# Designing a nanobody against a ribosomal L7Ae protein

Target, ribosomal protein L7Ae: MKNSKRRWRKVNDRLLNFLGLCRRAGKMKIGCDTVIESVELKNAKLVLLANDISENTKKKVISAISGTTYEILDYSKDELSFALGKTCAVLSVEDEGFAKKLSELISNKGGTLND

Starting binder, a nanobody: QVQLVESGGGLVQAGGSLRLSCAASGRTFSLAAMGWFRQAQGKEREFVATIIFGIGKTYYTNSVKGRFTISRDDATNTVYLQMNSLKPEDTAIYYCAAARTFSITNRYSEEIYDYWGQGTQVTVSS

In silico complex, binder last:
């Protein structure tokens, strides 16, 4: 049986498509240590993690990004890597406008409490 | 080490307005977000609103959307909750909360917020 809901989400996913646009615009850093540096330099506006990131990497990242908003996305490393054209488990968004729009898209996926 | 102090609560008639204030002091540069929760008598504490520092994105629980506005004064490290068109069901103790590291999808969970104020009573008479 075809999992068409999941396949449709991957192909036409607004959040994944917008992440791709953010990367092509040069407003993204990728990789655990690179993202932590992005936060330390106060360039990061939002930090995003794949849902299958190892517990060790997750703890390392979250403990190092105080003062920054993060999200564990409902996407695997493979799904993020496909959308971005590069291996990705952790990324930062270095632009306020992209970060604000991504925050809207993130909250809309989950939400009966916020549209 | 952050301290939060709420003010602005009180008694108001239905349809009225109040503005709550939350002054943050201490290591405020480490905060990613601040928000408001409320607890009505006999109920669990519930999410009301939050504002993300830096990007300025705001979130509200559905029952207050369009009536309440959260805002921040960057200069004074103070967050406000403007409450308009108040209803008796808005009666509660309102708590300010702050998070060092904030998760958008977990914004409703008290566990994401590291610091809490003592609360301020809001009473809306019919």
């Amino acid at each position: 049986m075809k999992n068409s809901k999941r396949r449709w989400r991957k192909v036409n996913d607004r959040l994944l498509n917008f992440l791709g646009l953010c990367r092509r615009a040069g407003k993204m850093k990728i990789g655990c240590d690179t993202v932590i540096e992005s936060v330390e330099l106060k360039n990061a506006k939002l930090v995003l993690l794949a849902n299958d990131i190892s517990e060790n990497t997750k703890k390392k990242v979250i403990s190092a990004i105080s003062g920054t908003t993060y999200e564990i996305l409902d996407y695997s490393k493979d799904e993020l890597s496909f959308a971005l054209g590069k291996t990705c488990a952790v990324l930062s968004v270095e632009d306020e406008g992209f970060a604000k729009k991504l925050s809207e898209l993130i909250s809309n996926k989950g939400g009966t409490l916020n549209d | 080490q952050v301290q939060l102090v709420e003010s602005g609560g009180g008694l108001v008639q239905a349809g009225g307005s109040l503005r709550l204030s939350c002054a943050a002091s201490g290591r405020t540069f480490s905060l990613a977000a601040m928000g408001w929760f409320r607890q009505a008598q006999g109920k669990e504490r519930e999410f009301v609103a939050t504002i993300i520092f830096g990007i300025g994105k705001t979130y509200y629980t559905n029952s207050v959307k369009g009536r309440f506005t959260i805002s921040r004064d960057d200069a004074t490290n103070t967050v406000y909750l403007q409450m308009n068109s108040l209803k008796p069901e808005d009666t509660a103790i309102y708590y300010c909360a702050a998070a060092r590291t904030f998760s958008i999808t977990n914004r409703y969970s008290e566990e994401i917020y590291d610091y809490w104020g003592q609360g301020t009573q809001v009473t809306v008479s019919s």

The target is the 50S ribosomal protein L7Ae from a member of the Oscillospiraceae, possibly one domain of it. Proteins of this family are known for binding kink-turn RNA. Both chains are numbered sequentially as shown, so the nanobody numbers follow no antibody scheme.

Every structure and every outcome here is computed, not measured; whether any of these designs binds in reality is unknown.

The target site has three parts. A loop, Ile65 to Thr69, leads into a strand, Tyr70 to Ile72. Beside them lie helical residues, including Glu96, Ala99, Ser103, Ile106 and Ser107. At the edge is the chain's tail, with Leu113 and Asp115. In the starting model, the binder's CDR3 runs along the strand, CDR1 meets the loop, and CDR2 covers the helical side.

Each variant is compared with the parent, the best design so far.

## 1. I104N

The substitution I104N, in the middle of CDR3, is predicted to be strongly deleterious. In the parent, the binder's Ile104 packs against the target's Thr69, Ser103, Ile106 and Ser107, while its backbone hydrogen-bonds to Glu71. The variant yields no reliable pose, so its new contacts can't be read. A likely reason is that polar asparagine is a poor replacement for isoleucine in a largely greasy contact. The parent stays.

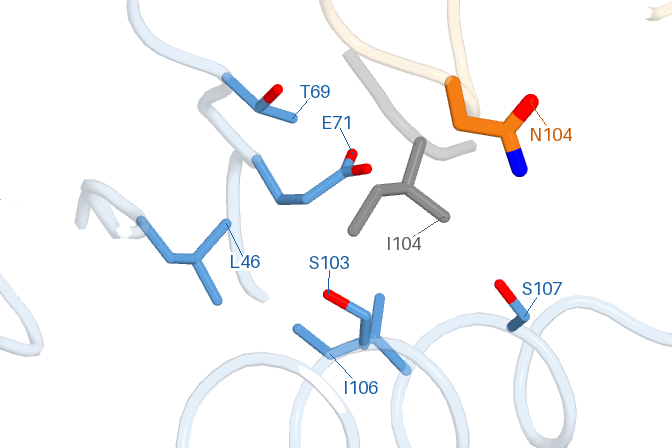
I104N, with the old side chain in gray, the new one in orange, and the target's Leu46, Thr69, Glu71, Ser103, Ile106 and Ser107 in blue. In every panel, a dashed line is a polar contact in that particular model; some don't hold up in repeat predictions, and the text doesn't count them.

## 2. R100L

R100L, near the start of CDR3, is predicted to be neutral. Both Arg100 and Leu100 pair with the target's Gly67 through the backbone, and the parent's arginine side chain has no listed contact to lose. That probably explains the tolerance. Elsewhere, the backbone of Ser30 gives up a hydrogen bond to Ser66, and Asn62 gains packing on Asn114. The parent is unchanged.

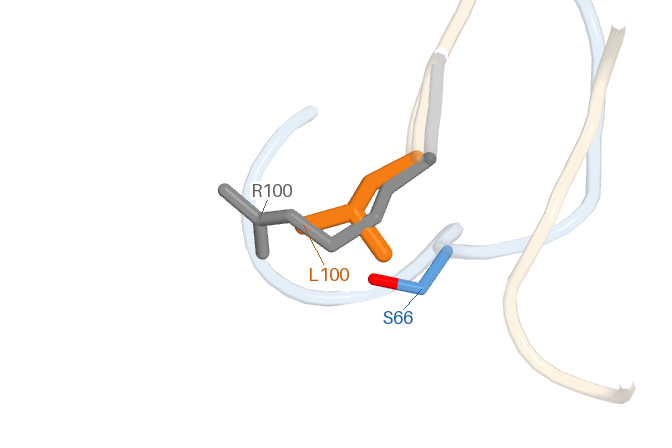
R100L beside the target's Ser66.

## 3. G54I+Y59F+I104E+Y108W

This variant makes two substitutions in CDR2, G54I and Y59F, and two in CDR3, I104E and Y108W. Predicted affinity falls sharply. Glu104 keeps the backbone bond to the target's Glu71 and adds side-chain hydrogen bonds to Ser103 and Ser107, but its charge now sits near that of Glu71. Phe59 has no hydroxyl, and the bond from Tyr59 to the backbone of Ser103 is gone. Ile54 reaches Lys45, while Trp108 finds no lasting contact. Repulsion between the two glutamates may contribute, but the four effects can't be separated. The parent carries on.

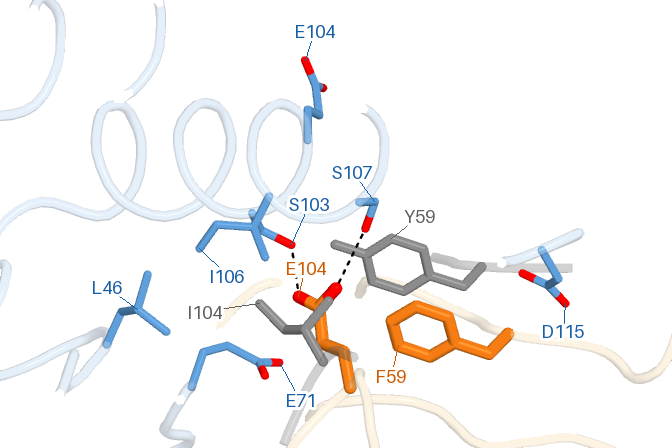
I104E and Y59F, with the target's Leu46, Glu71, Ser103, Glu104, Ile106, Ser107 and Asp115.

## 4. R100Y+S103M+I104N+Y108L

Here all four substitutions, R100Y, S103M, I104N and Y108L, fall in CDR3, and together they are predicted to weaken binding greatly. Met103 swaps a hydrogen bond to the target's Glu71 for broader packing over Tyr70, Glu71 and Ile72. Asn104 retains only the backbone bond to Glu71, losing all of isoleucine's packing. Tyr100 keeps the backbone pairing with Gly67, and Leu108 loses contact with Leu113. Since I104N alone is already strongly deleterious, it probably accounts for much of the fall; the other three remain unjudged. The parent stays in place.

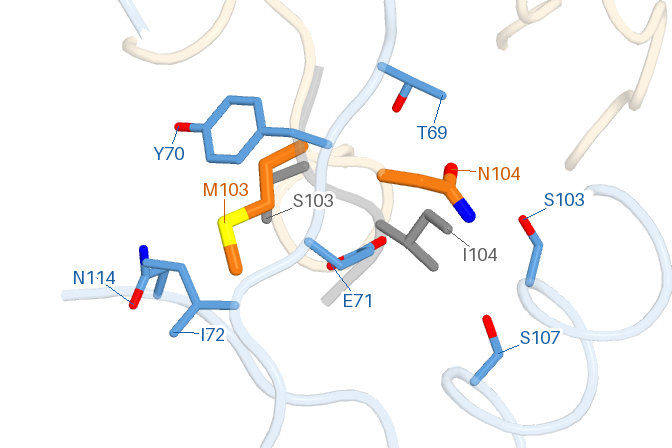
I104N and S103M, with the target's Thr69, Tyr70, Glu71, Ile72, Ser103, Ser107 and Asn114.

## 5. Y108D

Y108D, late in CDR3, leaves predicted affinity about where it was. Tyr108 rests on Leu113 in the target's tail; Asp108 makes no steady contact at all. The contact at this edge therefore seems to contribute little. The parent is kept.

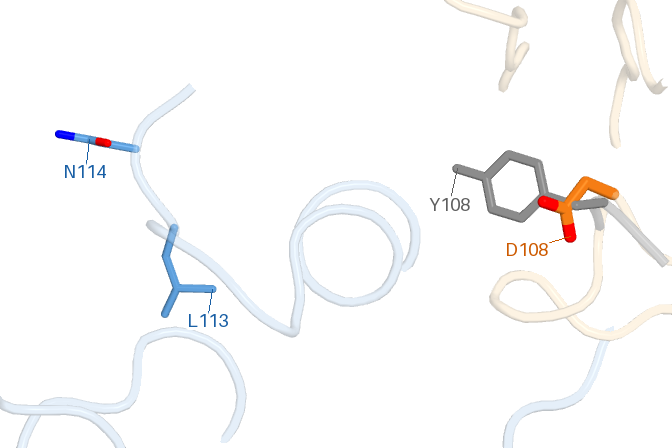
Y108D near the target's Leu113 and Asn114.

## 6. F102L

With F102L, in the part of CDR3 that runs beside the target's strand, predicted affinity rises. Leu102 does what Phe102 did: it packs on Thr69 and pairs backbone to backbone with Tyr70. The visible change is next door, where the side chain of Arg100 now hydrogen-bonds to Ser66 and to the backbone of Ile62. Ser30 loses its backbone bond to Ser66. Perhaps the smaller leucine lets the loop settle so that Arg100 can engage. F102L is carried forward into a new parent.

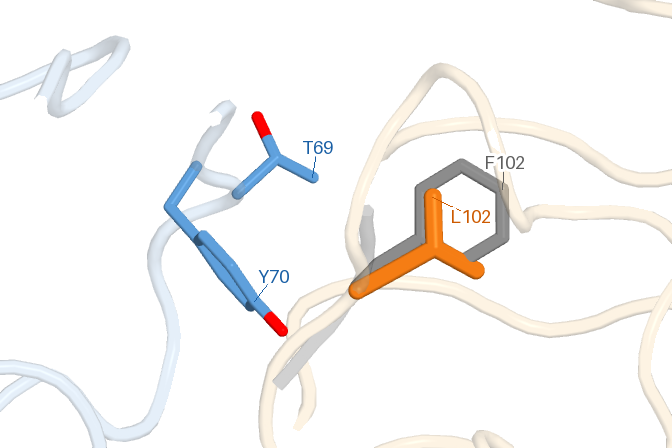
F102L beside the target's Thr69 and Tyr70.

## 7. T105S

T105S, also in CDR3, is predicted to be neutral. Thr105 bonds to the target's Glu71 through both its backbone and its side chain, and Ser105 does the same. Only the packing on Glu71 goes. Because serine keeps the hydroxyl, the similar result is unsurprising. The parent does not change.

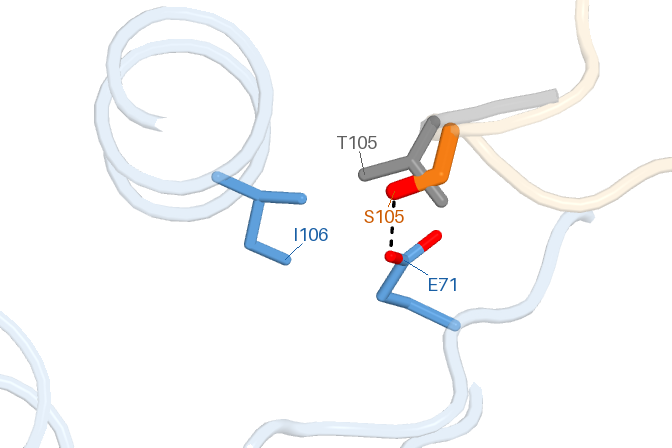
T105S with the target's Glu71 and Ile106.

## 8. I112E

I112E, towards the end of CDR3, is predicted to be beneficial. The contacts do not show why. Ile112 has no steady contact with the target, Glu112 only grazes Tyr70, and Leu102 even loses its packing on Thr69. The variant becomes the parent, now carrying F102L and I112E.

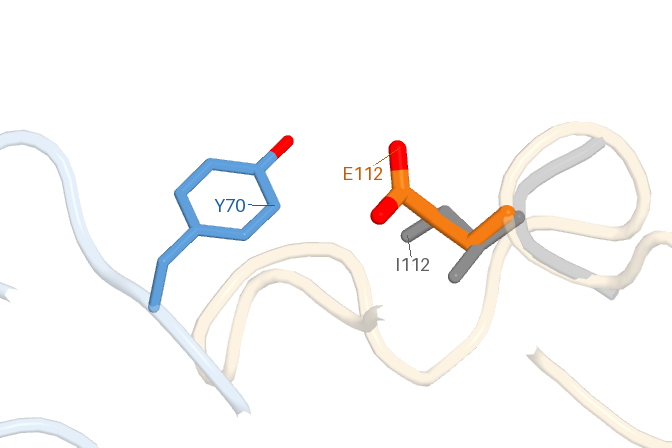
I112E near the target's Tyr70.

## 9. S30N

S30N, in CDR1, makes no real difference to predicted affinity. The backbone pairing with the target's Gly67 survives, and Asn30 adds some packing on Ser66. The backbone bond is probably what matters more here, and either residue can supply it. The parent stays as it is.

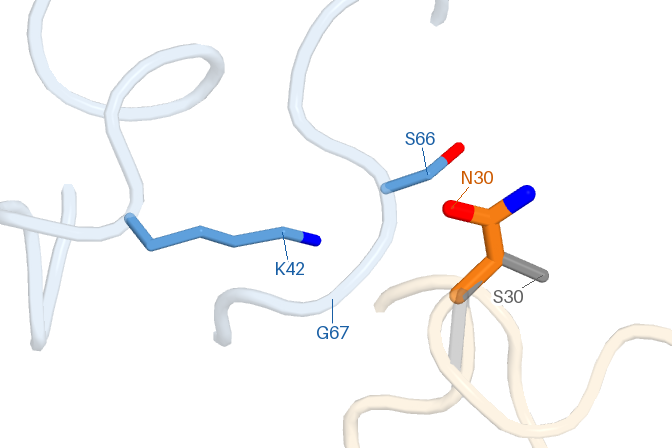
S30N with the target's Lys42, Ser66 and Gly67.

## 10. G54F

Phenylalanine replaces glycine in CDR2 in the variant G54F, and it is predicted to weaken binding. Despite its size, Phe54 makes only marginal contact with the target's Gly67 and Glu96. Meanwhile, Tyr59 loses its hydrogen bond to the backbone of Ser103, though the binder's Phe47 picks up packing on Leu113. A bulky aromatic that buries so little against the target probably doesn't repay its place. The parent holds.

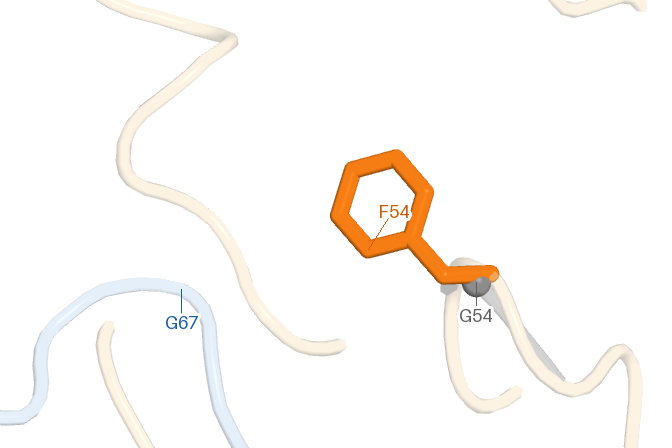
G54F near the target's Gly67.

## 11. K57Y+R100P+T101A+L102F

This variant combines K57Y in CDR2 with R100P, T101A and L102F in CDR3; the last restores the original phenylalanine. Predicted affinity drops steeply. Pro100 keeps the backbone pairing with the target's Gly67 but loses the arginine's side-chain bonds to Ser66 and the backbone of Ile62. Ala101 can't replace the side-chain bond from Thr101 to the backbone of Thr68. Tyr57 gains packing on Ser103, and Phe102 regains Thr69. Lost polar contacts plausibly outweigh these gains, but no single substitution can be blamed. The parent remains.

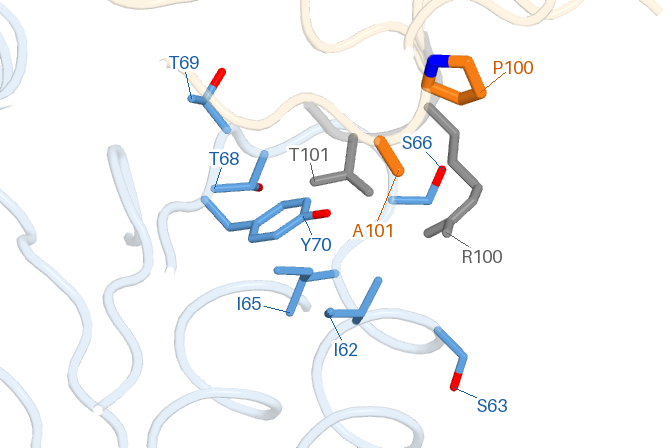
R100P and T101A, with the target's Ile62, Ser63, Ile65, Ser66, Thr68, Thr69 and Tyr70.

## 12. T101Y

T101Y, tested alone in CDR3, is predicted to be highly deleterious. At first sight the contacts look generous, as Tyr101 packs on Ile62, Ile65, Ser66 and Tyr70. But the bond from Thr101 to the backbone of Thr68 disappears, and so do the side-chain contacts of Arg100 with Ile62 and Ser66. The large ring probably crowds out its neighbor, so more packing does not mean a better fit. The parent is retained.

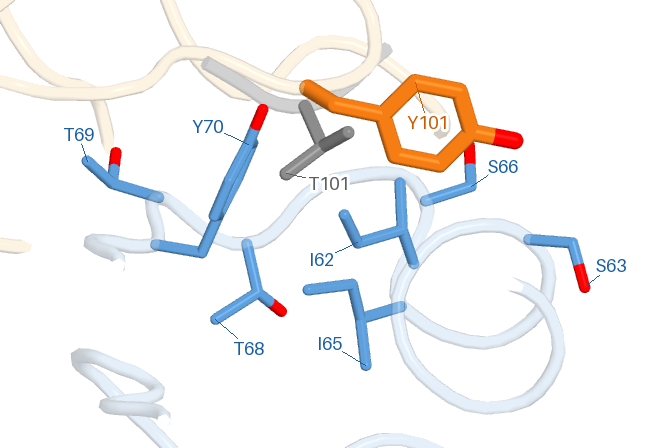
T101Y, with the target's Ile62, Ser63, Ile65, Ser66, Thr68, Thr69 and Tyr70.

## 13. T101Q+I104Y+R107Q+Y108V

Four CDR3 substitutions come together here: T101Q, I104Y, R107Q and Y108V. The combination is predicted to weaken binding severely, and its pose is too uncertain to interpret. What is at stake is clearer from the parent: the side-chain bond of Thr101 to Thr68, and the packing of Ile104 on Ser103, Ile106 and Ser107. Tyrosine may be too large for isoleucine's place, but the variant can't isolate that. The parent goes on unchanged.

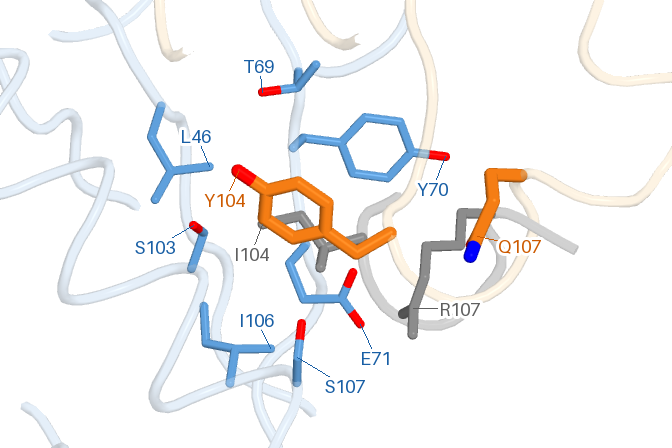
I104Y and R107Q, with the target's Leu46, Thr69, Tyr70, Glu71, Ser103, Ile106 and Ser107.

## 14. S103M+T105S+N106G+Y108R

S103M, T105S, N106G and Y108R, all in CDR3, are together predicted to strengthen binding. Met103 gives up the hydrogen bond of Ser103 to the target's Glu71 and packs over Tyr70, Glu71 and Ile72. Arg108 trades packing on Leu113 for a salt bridge with Asp115, a natural match of opposite charges. Ser105 keeps both bonds to Glu71, and position 106 has no steady contact before or after. T105S was neutral alone in an earlier parent, so the gain more likely comes from the others, though their shares are unknown. All four join the parent.

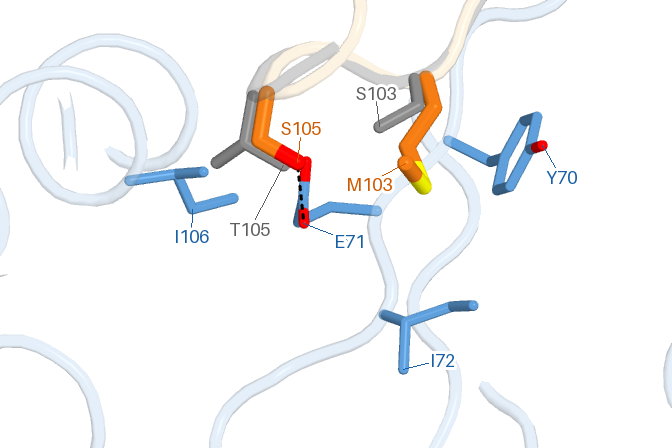
S103M and T105S, with the target's Tyr70, Glu71, Ile72 and Ile106.

## 15. A32T

For A32T, in CDR1, the model predicts a large loss of affinity. Ala32 packs on the target's Gly67 and Thr68, whereas Thr32 hardly meets Gly67. The disturbance spreads: Ser30 loses its backbone pairing with Gly67, and Ile55 loses its packing on Glu96 and Ala99. Threonine is probably too bulky for this close contact. The parent stands.

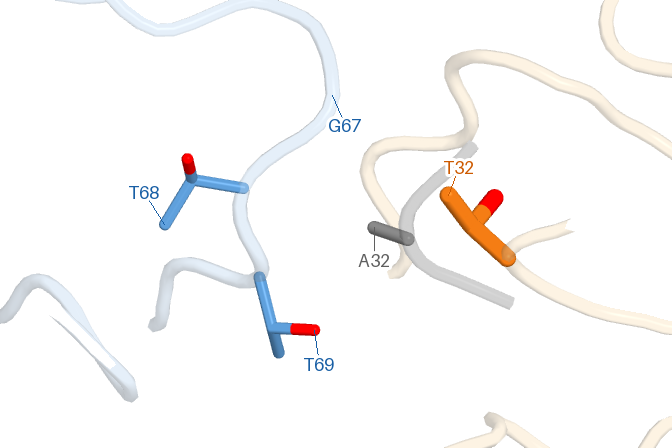
A32T with the target's Gly67, Thr68 and Thr69.

## 16. G54D

G54D returns to CDR2 and is predicted to be neutral. Asp54 packs on the target's Lys45, where Gly54 only brushed Glu96, and Arg100 adds packing on Ser63. Opposite charges may make aspartate acceptable beside the lysine, but without a measurable gain in the prediction. The parent is not replaced.

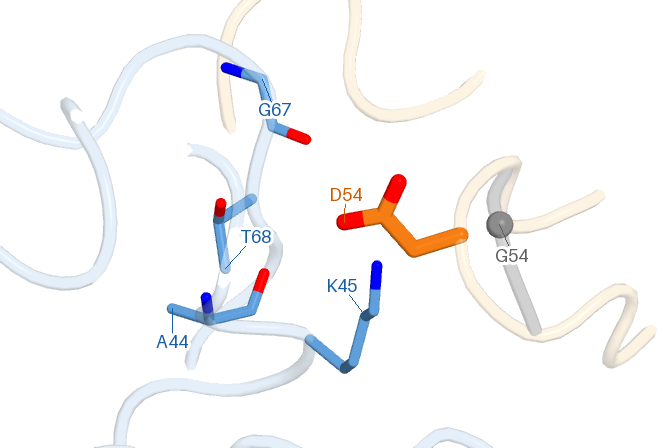
G54D with the target's Ala44, Lys45, Gly67 and Thr68.

## 17. The final design and what the target wants

The best design is the parent from variant 14, carrying F102L, S103M, T105S, N106G, Y108R and I112E. Its predicted affinity is far above that of the starting nanobody, and its modelled interface is confident.

Final design: QVQLVESGGGLVQAGGSLRLSCAASGRTFSLAAMGWFRQAQGKEREFVATIIFGIGKTYYTNSVKGRFTISRDDATNTVYLQMNSLKPEDTAIYYCAAARTLMISGRRSEEEYDYWGQGTQVTVSS

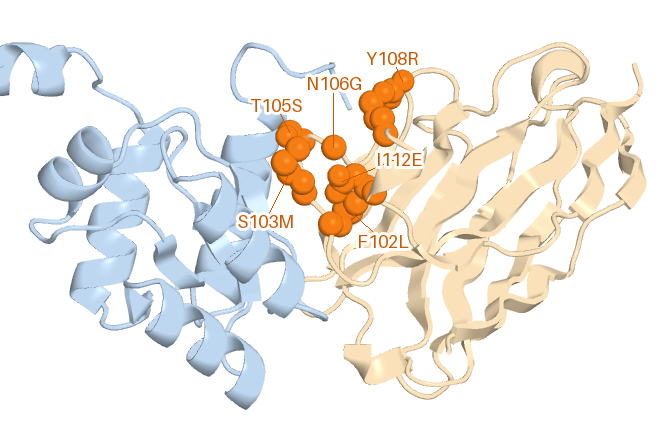
The whole final complex, with the target in pale blue, the binder in pale orange, and the side chains that differ from the start as orange spheres.

The predictions favor a binder whose CDR3 lies along the target's strand and whose CDR1 and CDR2 fit closely around it. Position 104 wants a greasy, medium-sized side chain against Ser103 and Ile106. Asparagine fails there alone, while glutamate and tyrosine appear only in failing combinations. Position 101 favors threonine, small enough to fit and able to bond to the backbone of Thr68; tyrosine is too costly. Position 32 wants alanine's small size against Gly67 and Thr68.

At position 102, leucine is favored over phenylalanine. Arg100 is useful in the final model, reaching Ser66 and Ile62, although leucine was tolerated there before those contacts formed. Position 105 needs a hydroxyl for Glu71, which serine or threonine can supply. Methionine at 103 and arginine at 108, facing Asp115, look promising, but their gain was seen only in combination. Glutamate at 112 helps for reasons the contacts leave open.

Some positions are forgiving: serine and asparagine are equivalent at 30, as are glycine and aspartate at 54. What the predictions advise against is bulk where the fit is close, as at 32 and 101, a large aromatic at 54, and polar replacements for Ile104.